Mutating a nanobody against a bacterial IS200-like transposase protein

The target is a bacterial transposase IS200-like domain-containing protein: MNPYEYRRNLPHILPPGETVFVTFRLAGSLPEAVLEQLREEYHGEAATEEASYVRQKRYFGKFDALLDGSAHGPTWLQLPAIEQLVADALHFFDGRAYSLICYCVMPNHVHLVATLLEAGVPMLRALQSVKAHTAREANRLLKRTGQFWHRESYDHVVRYAAEMRNIIAYTLENPVRAGVADTWQQWPLSYWAG

The starting nanobody, numbered sequentially rather than by an antibody scheme, is: QLQLVESGGGLVQPGGSLRLSCAASGFTISDYYMAWVRQPHGKGLEYIATISPIGDFTYYSDSVKGRFTISRDNAKNTLYLQMNSLKPEDTAMYYCARLRYGPGKPETYKGQGTQVTVSS

Structure prediction before any mutation:
Amino acid sequence: MNPYEYRRNLPHILPPGETVFVTFRLAGSLPEAVLEQLREEYHGEAATEEASYVRQKRYFGKFDALLDGSAHGPTWLQLPAIEQLVADALHFFDGRAYSLICYCVMPNHVHLVATLLEAGVPMLRALQSVKAHTAREANRLLKRTGQFWHRESYDHVVRYAAEMRNIIAYTLENPVRAGVADTWQQWPLSYWAG
Amino acid sequence: QLQLVESGGGLVQPGGSLRLSCAASGFTISDYYMAWVRQPHGKGLEYIATISPIGDFTYYSDSVKGRFTISRDNAKNTLYLQMNSLKPEDTAMYYCARLRYGPGKPETYKGQGTQVTVSS
Repeated sequence: MNPYEYRRNLPHILPPGETVFVTFRLAGSLPEAVLEQLREEYHGEAATEEASYVRQKRYFGKFDALLDGSAHGPTWLQLPAIEQLVADALHFFDGRAYSLICYCVMPNHVHLVATLLEAGVPMLRALQSVKAHTAREANRLLKRTGQFWHRESYDHVVRYAAEMRNIIAYTLENPVRAGVADTWQQWPLSYWAG
Repeated sequence: QLQLVESGGGLVQPGGSLRLSCAASGFTISDYYMAWVRQPHGKGLEYIATISPIGDFTYYSDSVKGRFTISRDNAKNTLYLQMNSLKPEDTAMYYCARLRYGPGKPETYKGQGTQVTVSS
């Protein structure tokens, strides 16, 4: 069993140099019943380590499609002041906790691709700080209290060079798949280090 | 109206110390990632220290690490830079900056600066 394939939290045990794909979503962005049905559809042991890896990728693909198409819950991340909070927080840790490769801020979730650094702040601690700060300031701007981010982040370890190219394209093109942009270059909240 | 006012600069001998202050008005400093940036005469800007909104993360350039300490007093809306073991190469205009990131975003806002000169 590859221990990295079934983790729902960003693993602090990953060696430096590993690249992860992480998704944060707004609390309430999906109904719990929908999430339970999705978990049941993808629950179970795969026959091989590779089959388990493929299943996890399908799970994330289905999960993300549900987020993109959801009429449920808030879309606060499309507000310009909140978009800026997220971008500033993600970039603050670039070169310090991770090497930032790309991200996309969607109306109700964020996709992030980053490579773990050996030295400095662990990526898990950096992402906890990003979520805490952005939640506090977004709630202040919205004049609300309560949970902003869903408690669980979803993560996926990028294994191969071809997969790296695919996940970067997937991240950048999410606005196109979601029907909110014609090209990824037109989406102001996409970032690619190049 | 947004303002950052740096103070505490001056002439100091090598090996000496100075404490810089940056008073912010028109915005709440605890909402932002902040930095000290310096510019030696005729040269580009160097980001030398950065600090997270609540102060739980600080970062330093290799040129100042171990000698300079960034801090904030959010109750006074003020950013600080303690500079120890000063060297002639630390001579520069020092700026307090509010950080912004991302394509097409406004430029990083900085104050007018305070001059630090390290000379015997």

The structures and every effect on binding described here come from computation, not experiment.

The first round makes P53Y, replacing a binder proline that rests against the target's His133. The design ranks better and becomes the running best. The nanobody shifts, and Tyr53 lies against target residues Leu85, Asp88, His133 and Glu137, hydrogen bonding to Asp88. The binder's Tyr33 and Asp56 gain hydrogen bonds to His133, and its Thr50 meets target Phe92. Binder Asp31 loses a salt bridge to target Arg140 but escapes the like charge of Glu137. The new polar contacts probably help, though the whole rearrangement may contribute.

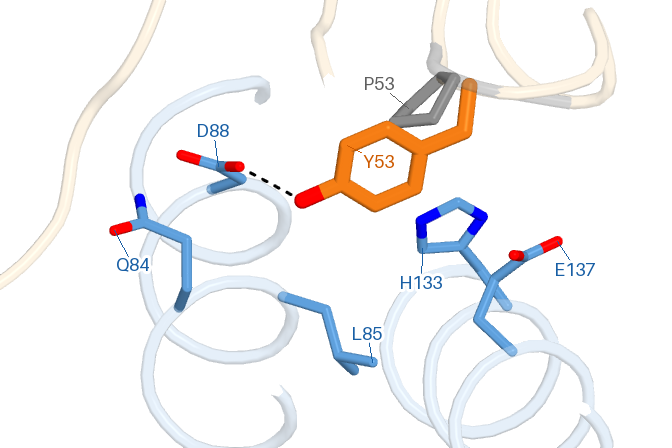
P53Y, with the old binder laid onto the new pose, shows the old side chain in gray, the new in orange, and target Gln84, Leu85, Asp88, His133 and Glu137 in blue. Throughout, dashed lines are the polar contacts of just the one model drawn; the text follows the consensus of the predictions, so the two can differ.

Y33K replaces the binder tyrosine that contacts target Asp88, Phe92 and His133 and hydrogen bonds to the histidine. Predicted binding is greatly reduced. The variant cannot be placed reliably, so its contacts are unknown. Lysine could in principle pair with Asp88, but a flexible, charged chain is probably a poor substitute for a flat ring beside Phe92.

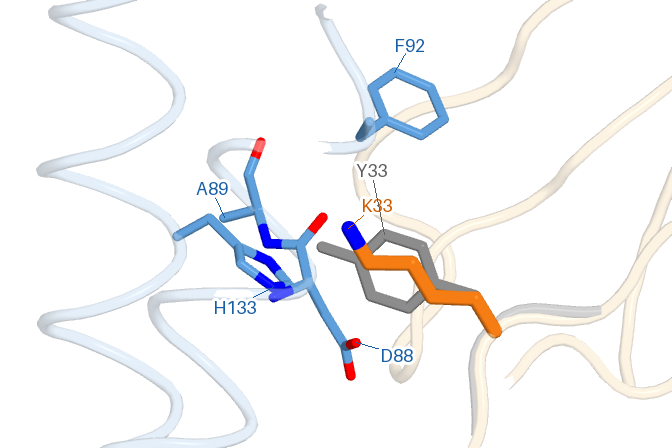
Y33K is laid onto the earlier pose beside target Asp88, Ala89, Phe92 and His133.

Y33W puts a larger aromatic in place of the same tyrosine. It ranks far worse than the running best, and its docking is uncertain. Aromatic character alone seems insufficient: the indole may be too bulky, and it lacks the hydroxyl that can bond to target His133.

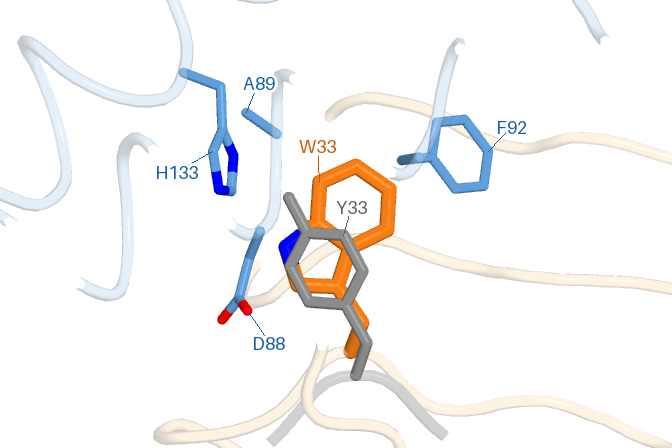
Y33W is shown with target Asp88, Ala89, Phe92 and His133.

R100K shortens the binder arginine that leans on target Gln84. The mutation is predicted to be harmless but brings no gain, so arginine stays. Lysine also lies against Gln84, suggesting that either long, positive side chain serves here.

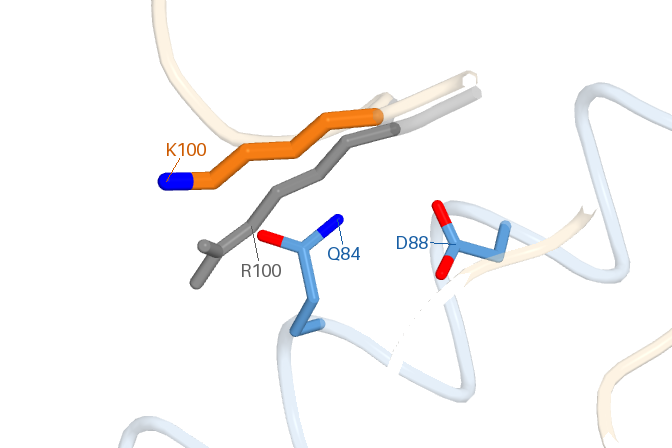
R100K appears beside target Gln84 and Asp88.

D56G removes the side chain of binder Asp56, which hydrogen bonds to target His133, forms a salt bridge with target Arg136 and sits against both. The design ranks far worse. Glycine only grazes Arg136. Losing the carboxylate's hold on this target helix is the likely cause, perhaps compounded by a looser binder loop.

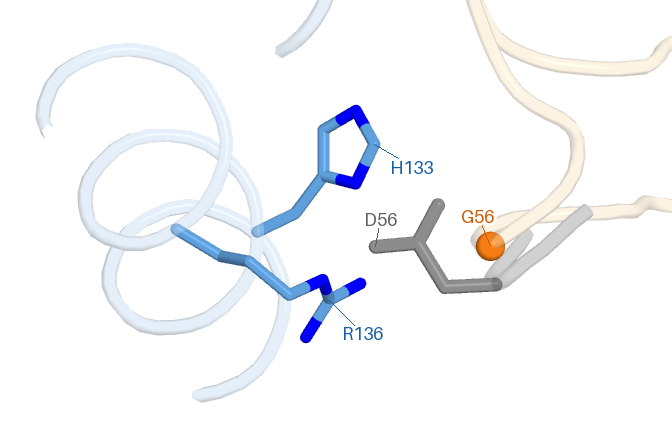
D56G is shown with target His133 and Arg136.

Y53F takes the hydroxyl off binder Tyr53, the residue hydrogen bonded to target Asp88. Predicted binding falls sharply. The ring still meets target Leu85, His133 and Glu137, but contact with Asp88 is gone and the nanobody moves. Binder Tyr33 lets go of His133, Asp56 loses its salt bridge, and Asp31 returns to the target's Glu137 and Arg140. A hydrogen bond from position 53 appears to steady a pose on which other contacts depend.

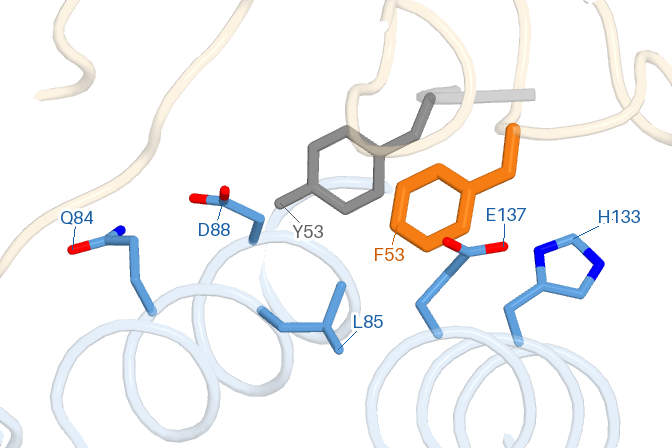
Y53F appears among target Gln84, Leu85, Asp88, His133 and Glu137.

Y59Q changes the binder tyrosine lying against target Phe92 and Arg96. This ranks worse than the running best. Glutamine reaches the same partners, so the contacts alone do not explain the drop. A broad ring may simply fit better against a phenyl group and a flat guanidinium.

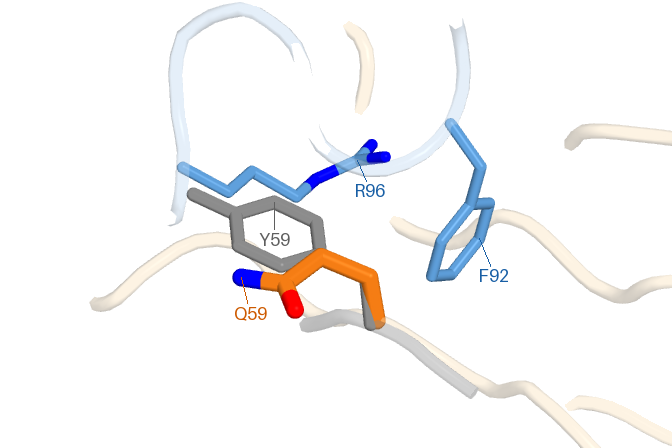
Y59Q is shown with target Phe92 and Arg96.

D56S puts a small, neutral, polar residue in place of the binder aspartate that bridges target His133 and Arg136. Predicted binding is reduced. Serine makes only glancing contact with these residues and target Glu137, presumably because its hydroxyl has neither the reach nor the charge of a carboxylate.

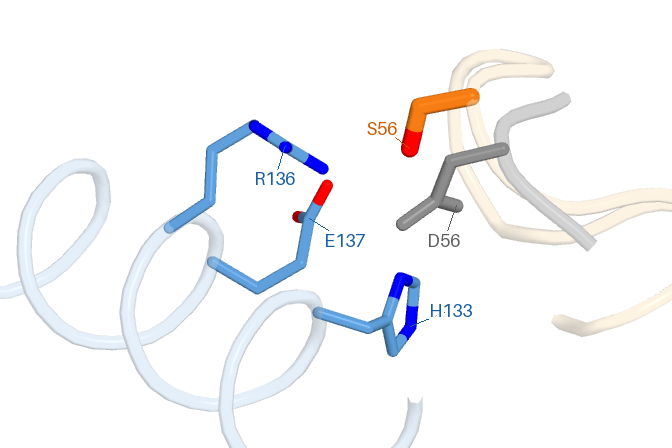
D56S appears beside target His133, Arg136 and Glu137.

D56L swaps that same aspartate for a branched hydrocarbon. The mutation is predicted to be very harmful, and no trustworthy arrangement of the complex emerges. Leucine's side chain can form neither a hydrogen bond nor a salt bridge, which probably makes it a poor match for this polar patch.

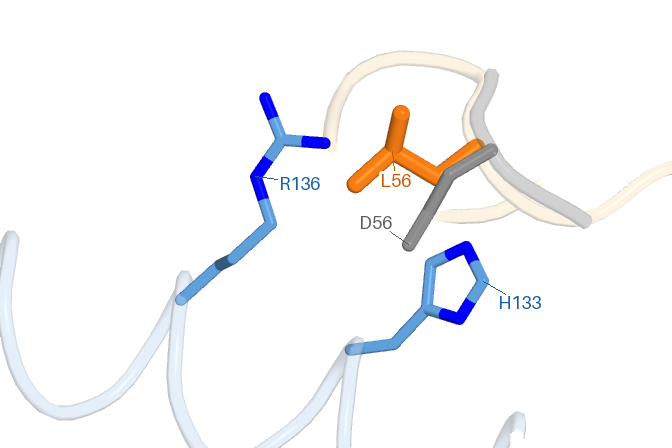
D56L is drawn with target His133 and Arg136.

G102D adds an acidic side chain to binder Gly102, which just brushes target Gln84. It ranks far worse. The aspartate finds no lasting partner, although binder Tyr101 gains contact with target Tyr191. These contacts do not account for the loss; the loop may need glycine's backbone freedom, or the charge may be unwelcome.

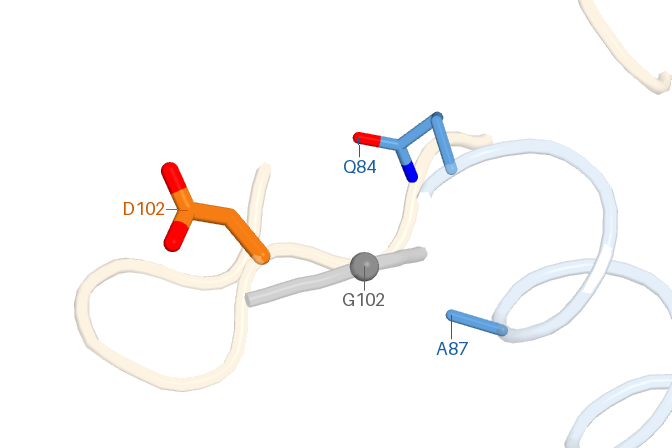
G102D is shown near target Gln84 and Ala87.

D56N turns the binder carboxylate facing target His133 and Arg136 into an amide of nearly the same shape. Predicted binding is greatly reduced, and the nanobody's placement becomes uncertain. With glycine, serine and leucine also falling short, this points to the negative charge as what Asp56 chiefly provides.

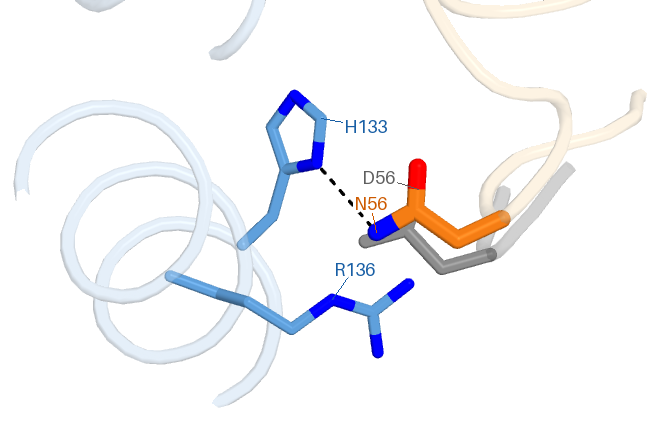
D56N appears with target His133 and Arg136.

R100F exchanges the binder arginine beside target Gln84 for an aromatic ring. The design ranks worse. Phenylalanine still touches Gln84, so no lost contact explains the result. Since lysine is tolerated, positive charge or flexibility may matter here, near the target's acidic Asp88.

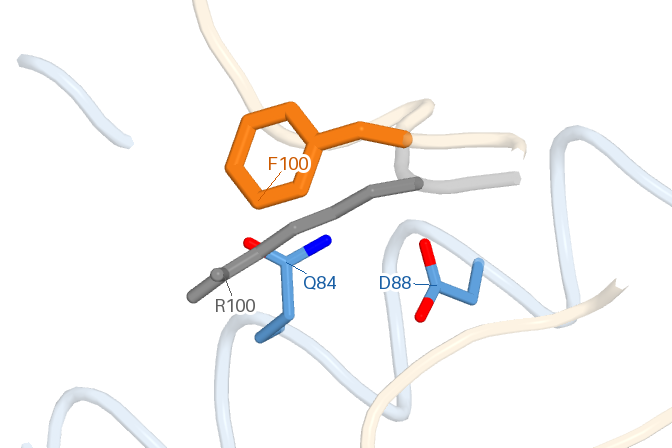
R100F is drawn beside target Gln84 and Asp88.

Y59E places an acid where binder Tyr59 meets target Phe92 and Arg96. This is predicted to be strongly harmful. Glutamate keeps those neighbors, and binder Ile54 picks up target Glu137. However, binder Thr50 loses its hydrogen bond to Arg96, and the binder's Tyr33 and Pro103 no longer nestle against target His133 and Pro188, respectively. No salt bridge to Arg96 appears. As with glutamine, the ring is probably missed, and a charge against Phe92 may add to the cost.

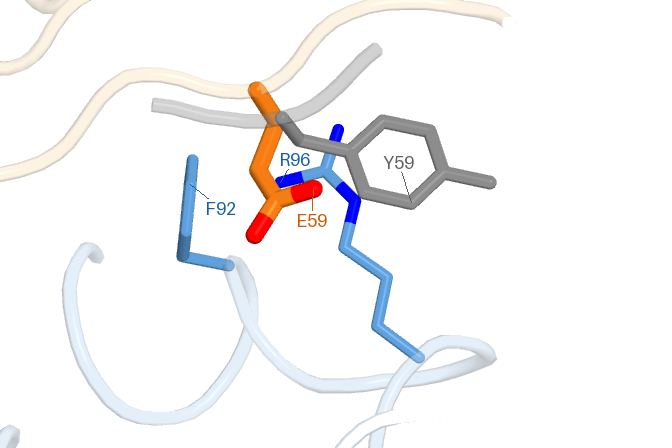
Y59E is shown with target Phe92 and Arg96.

Y53N substitutes a small amide for the binder tyrosine that spans target Leu85, Asp88, His133 and Glu137 and bonds to Asp88. Predicted binding improves, and this becomes the running best. Asn53 gives up the ring's contacts and hydrogen bonds to Glu137 instead. Binder Ile54 settles against His133 and Glu137, and binder Arg100 gains a salt bridge with Asp88. The binder's Tyr33 loses its packing against His133 but keeps the hydrogen bond. Taken with proline and phenylalanine, this suggests that donating a hydrogen bond to a target acid matters more here than bulk.

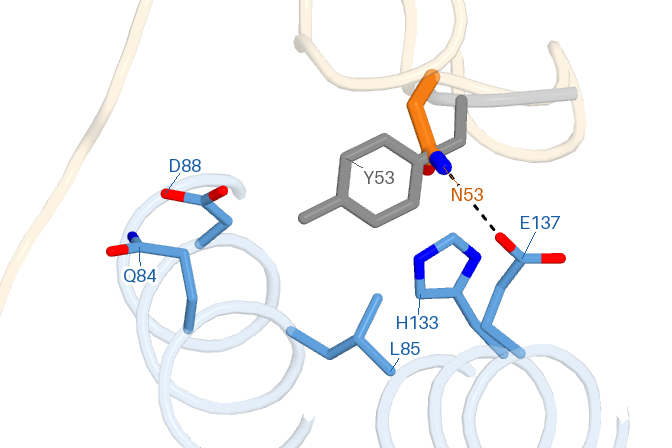
Y53N appears among target Gln84, Leu85, Asp88, His133 and Glu137.

P106I, made on the Asn53 design, changes a binder proline with no persistent target contact. Predicted binding is essentially unchanged, and the mutation is not kept. Isoleucine finds no steady partner either, so the position probably contributes little to the interface.

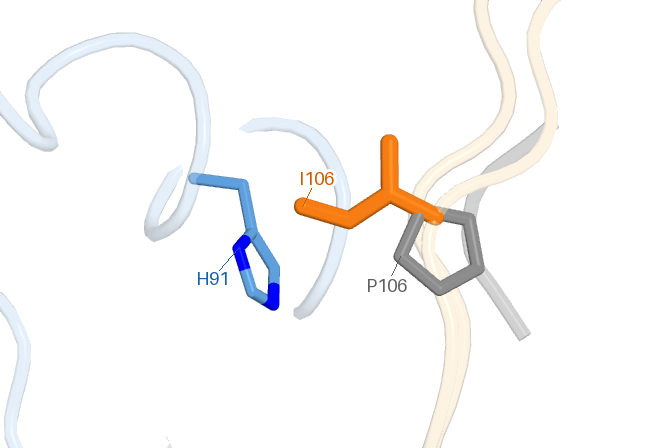
P106I is drawn with target His91.

P103G removes the binder proline ring that sits against the target's Tyr103, Pro188 and Leu189. The variant ranks about level with the running best, and proline stays. Glycine retains only a faint touch on Pro188, so this packing may be worth little, or the freer loop may compensate.

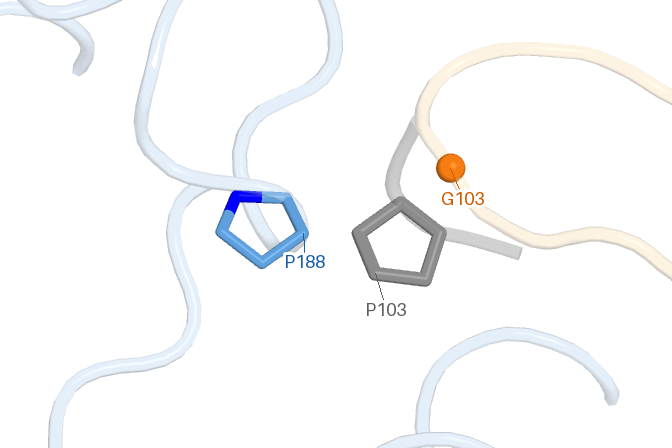
P103G is shown near target Pro188, with the old binder laid onto the new pose.

Y33R replaces binder Tyr33, which now lies against target Asp88, Ala89 and Phe92 while hydrogen bonding to His133. It ranks far worse, with no dependable model of the complex. Arginine offers a flat group and hydrogen bond donors, but like lysine and tryptophan it apparently cannot reproduce the fit of tyrosine's ring and hydroxyl.

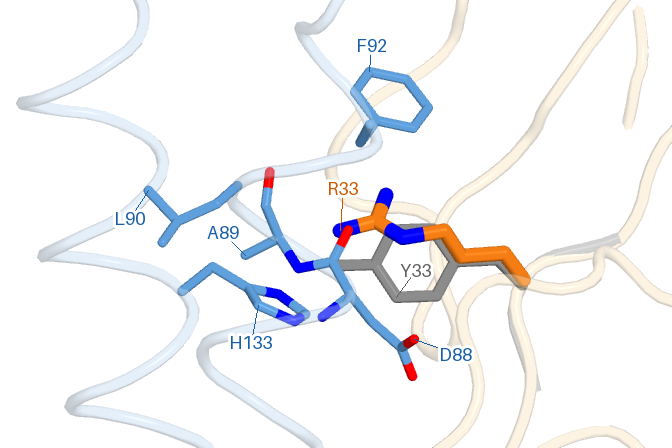
Y33R is laid onto the earlier pose beside target Asp88, Ala89, Leu90, Phe92 and His133.

The best design overall differs from the start only by P53N, reached by way of tyrosine. It ranks far better than the starting nanobody, and its interface is predicted with confidence. Its sequence is: QLQLVESGGGLVQPGGSLRLSCAASGFTISDYYMAWVRQPHGKGLEYIATISNIGDFTYYSDSVKGRFTISRDNAKNTLYLQMNSLKPEDTAMYYCARLRYGPGKPETYKGQGTQVTVSS

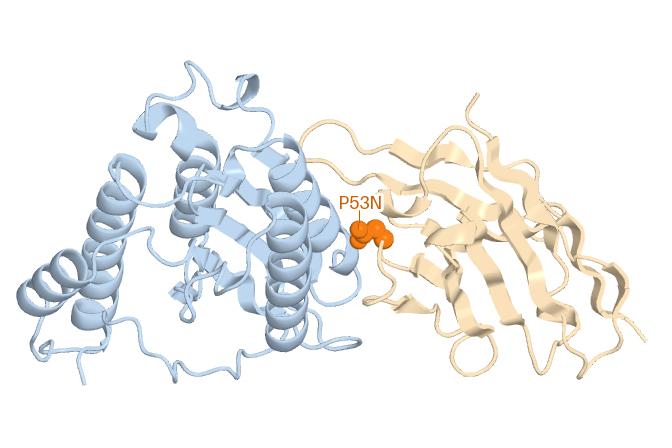
The whole final complex shows the target in pale blue, the binder in pale orange and the side chain changed by P53N as orange spheres.

The predictions favor a binder that grips the target's helical surface around Asp88, Phe92, His133, Arg136 and Glu137 with aromatic rings and well-placed polar groups. On the binder, that means tyrosine at 33 to cover Phe92 and bond to His133, aspartate at 56 to pair with Arg136, and a hydrogen bond donor at 53, preferably asparagine reaching Glu137. Position 59 prefers tyrosine against target Phe92 and Arg96, and position 100 a long, positive side chain near target Gln84 and Asp88. The binder's Thr50, Ile54, Phe57 and Tyr101 also line the modelled interface but remain untested, while its positions 103 and 106 each tolerate the substitution tried. The predictions disfavor a basic or bulkier residue at 33, a nonpolar ring at 53 or 100, loss of the charge at 56, glutamine or glutamate at 59, and aspartate in place of Gly102.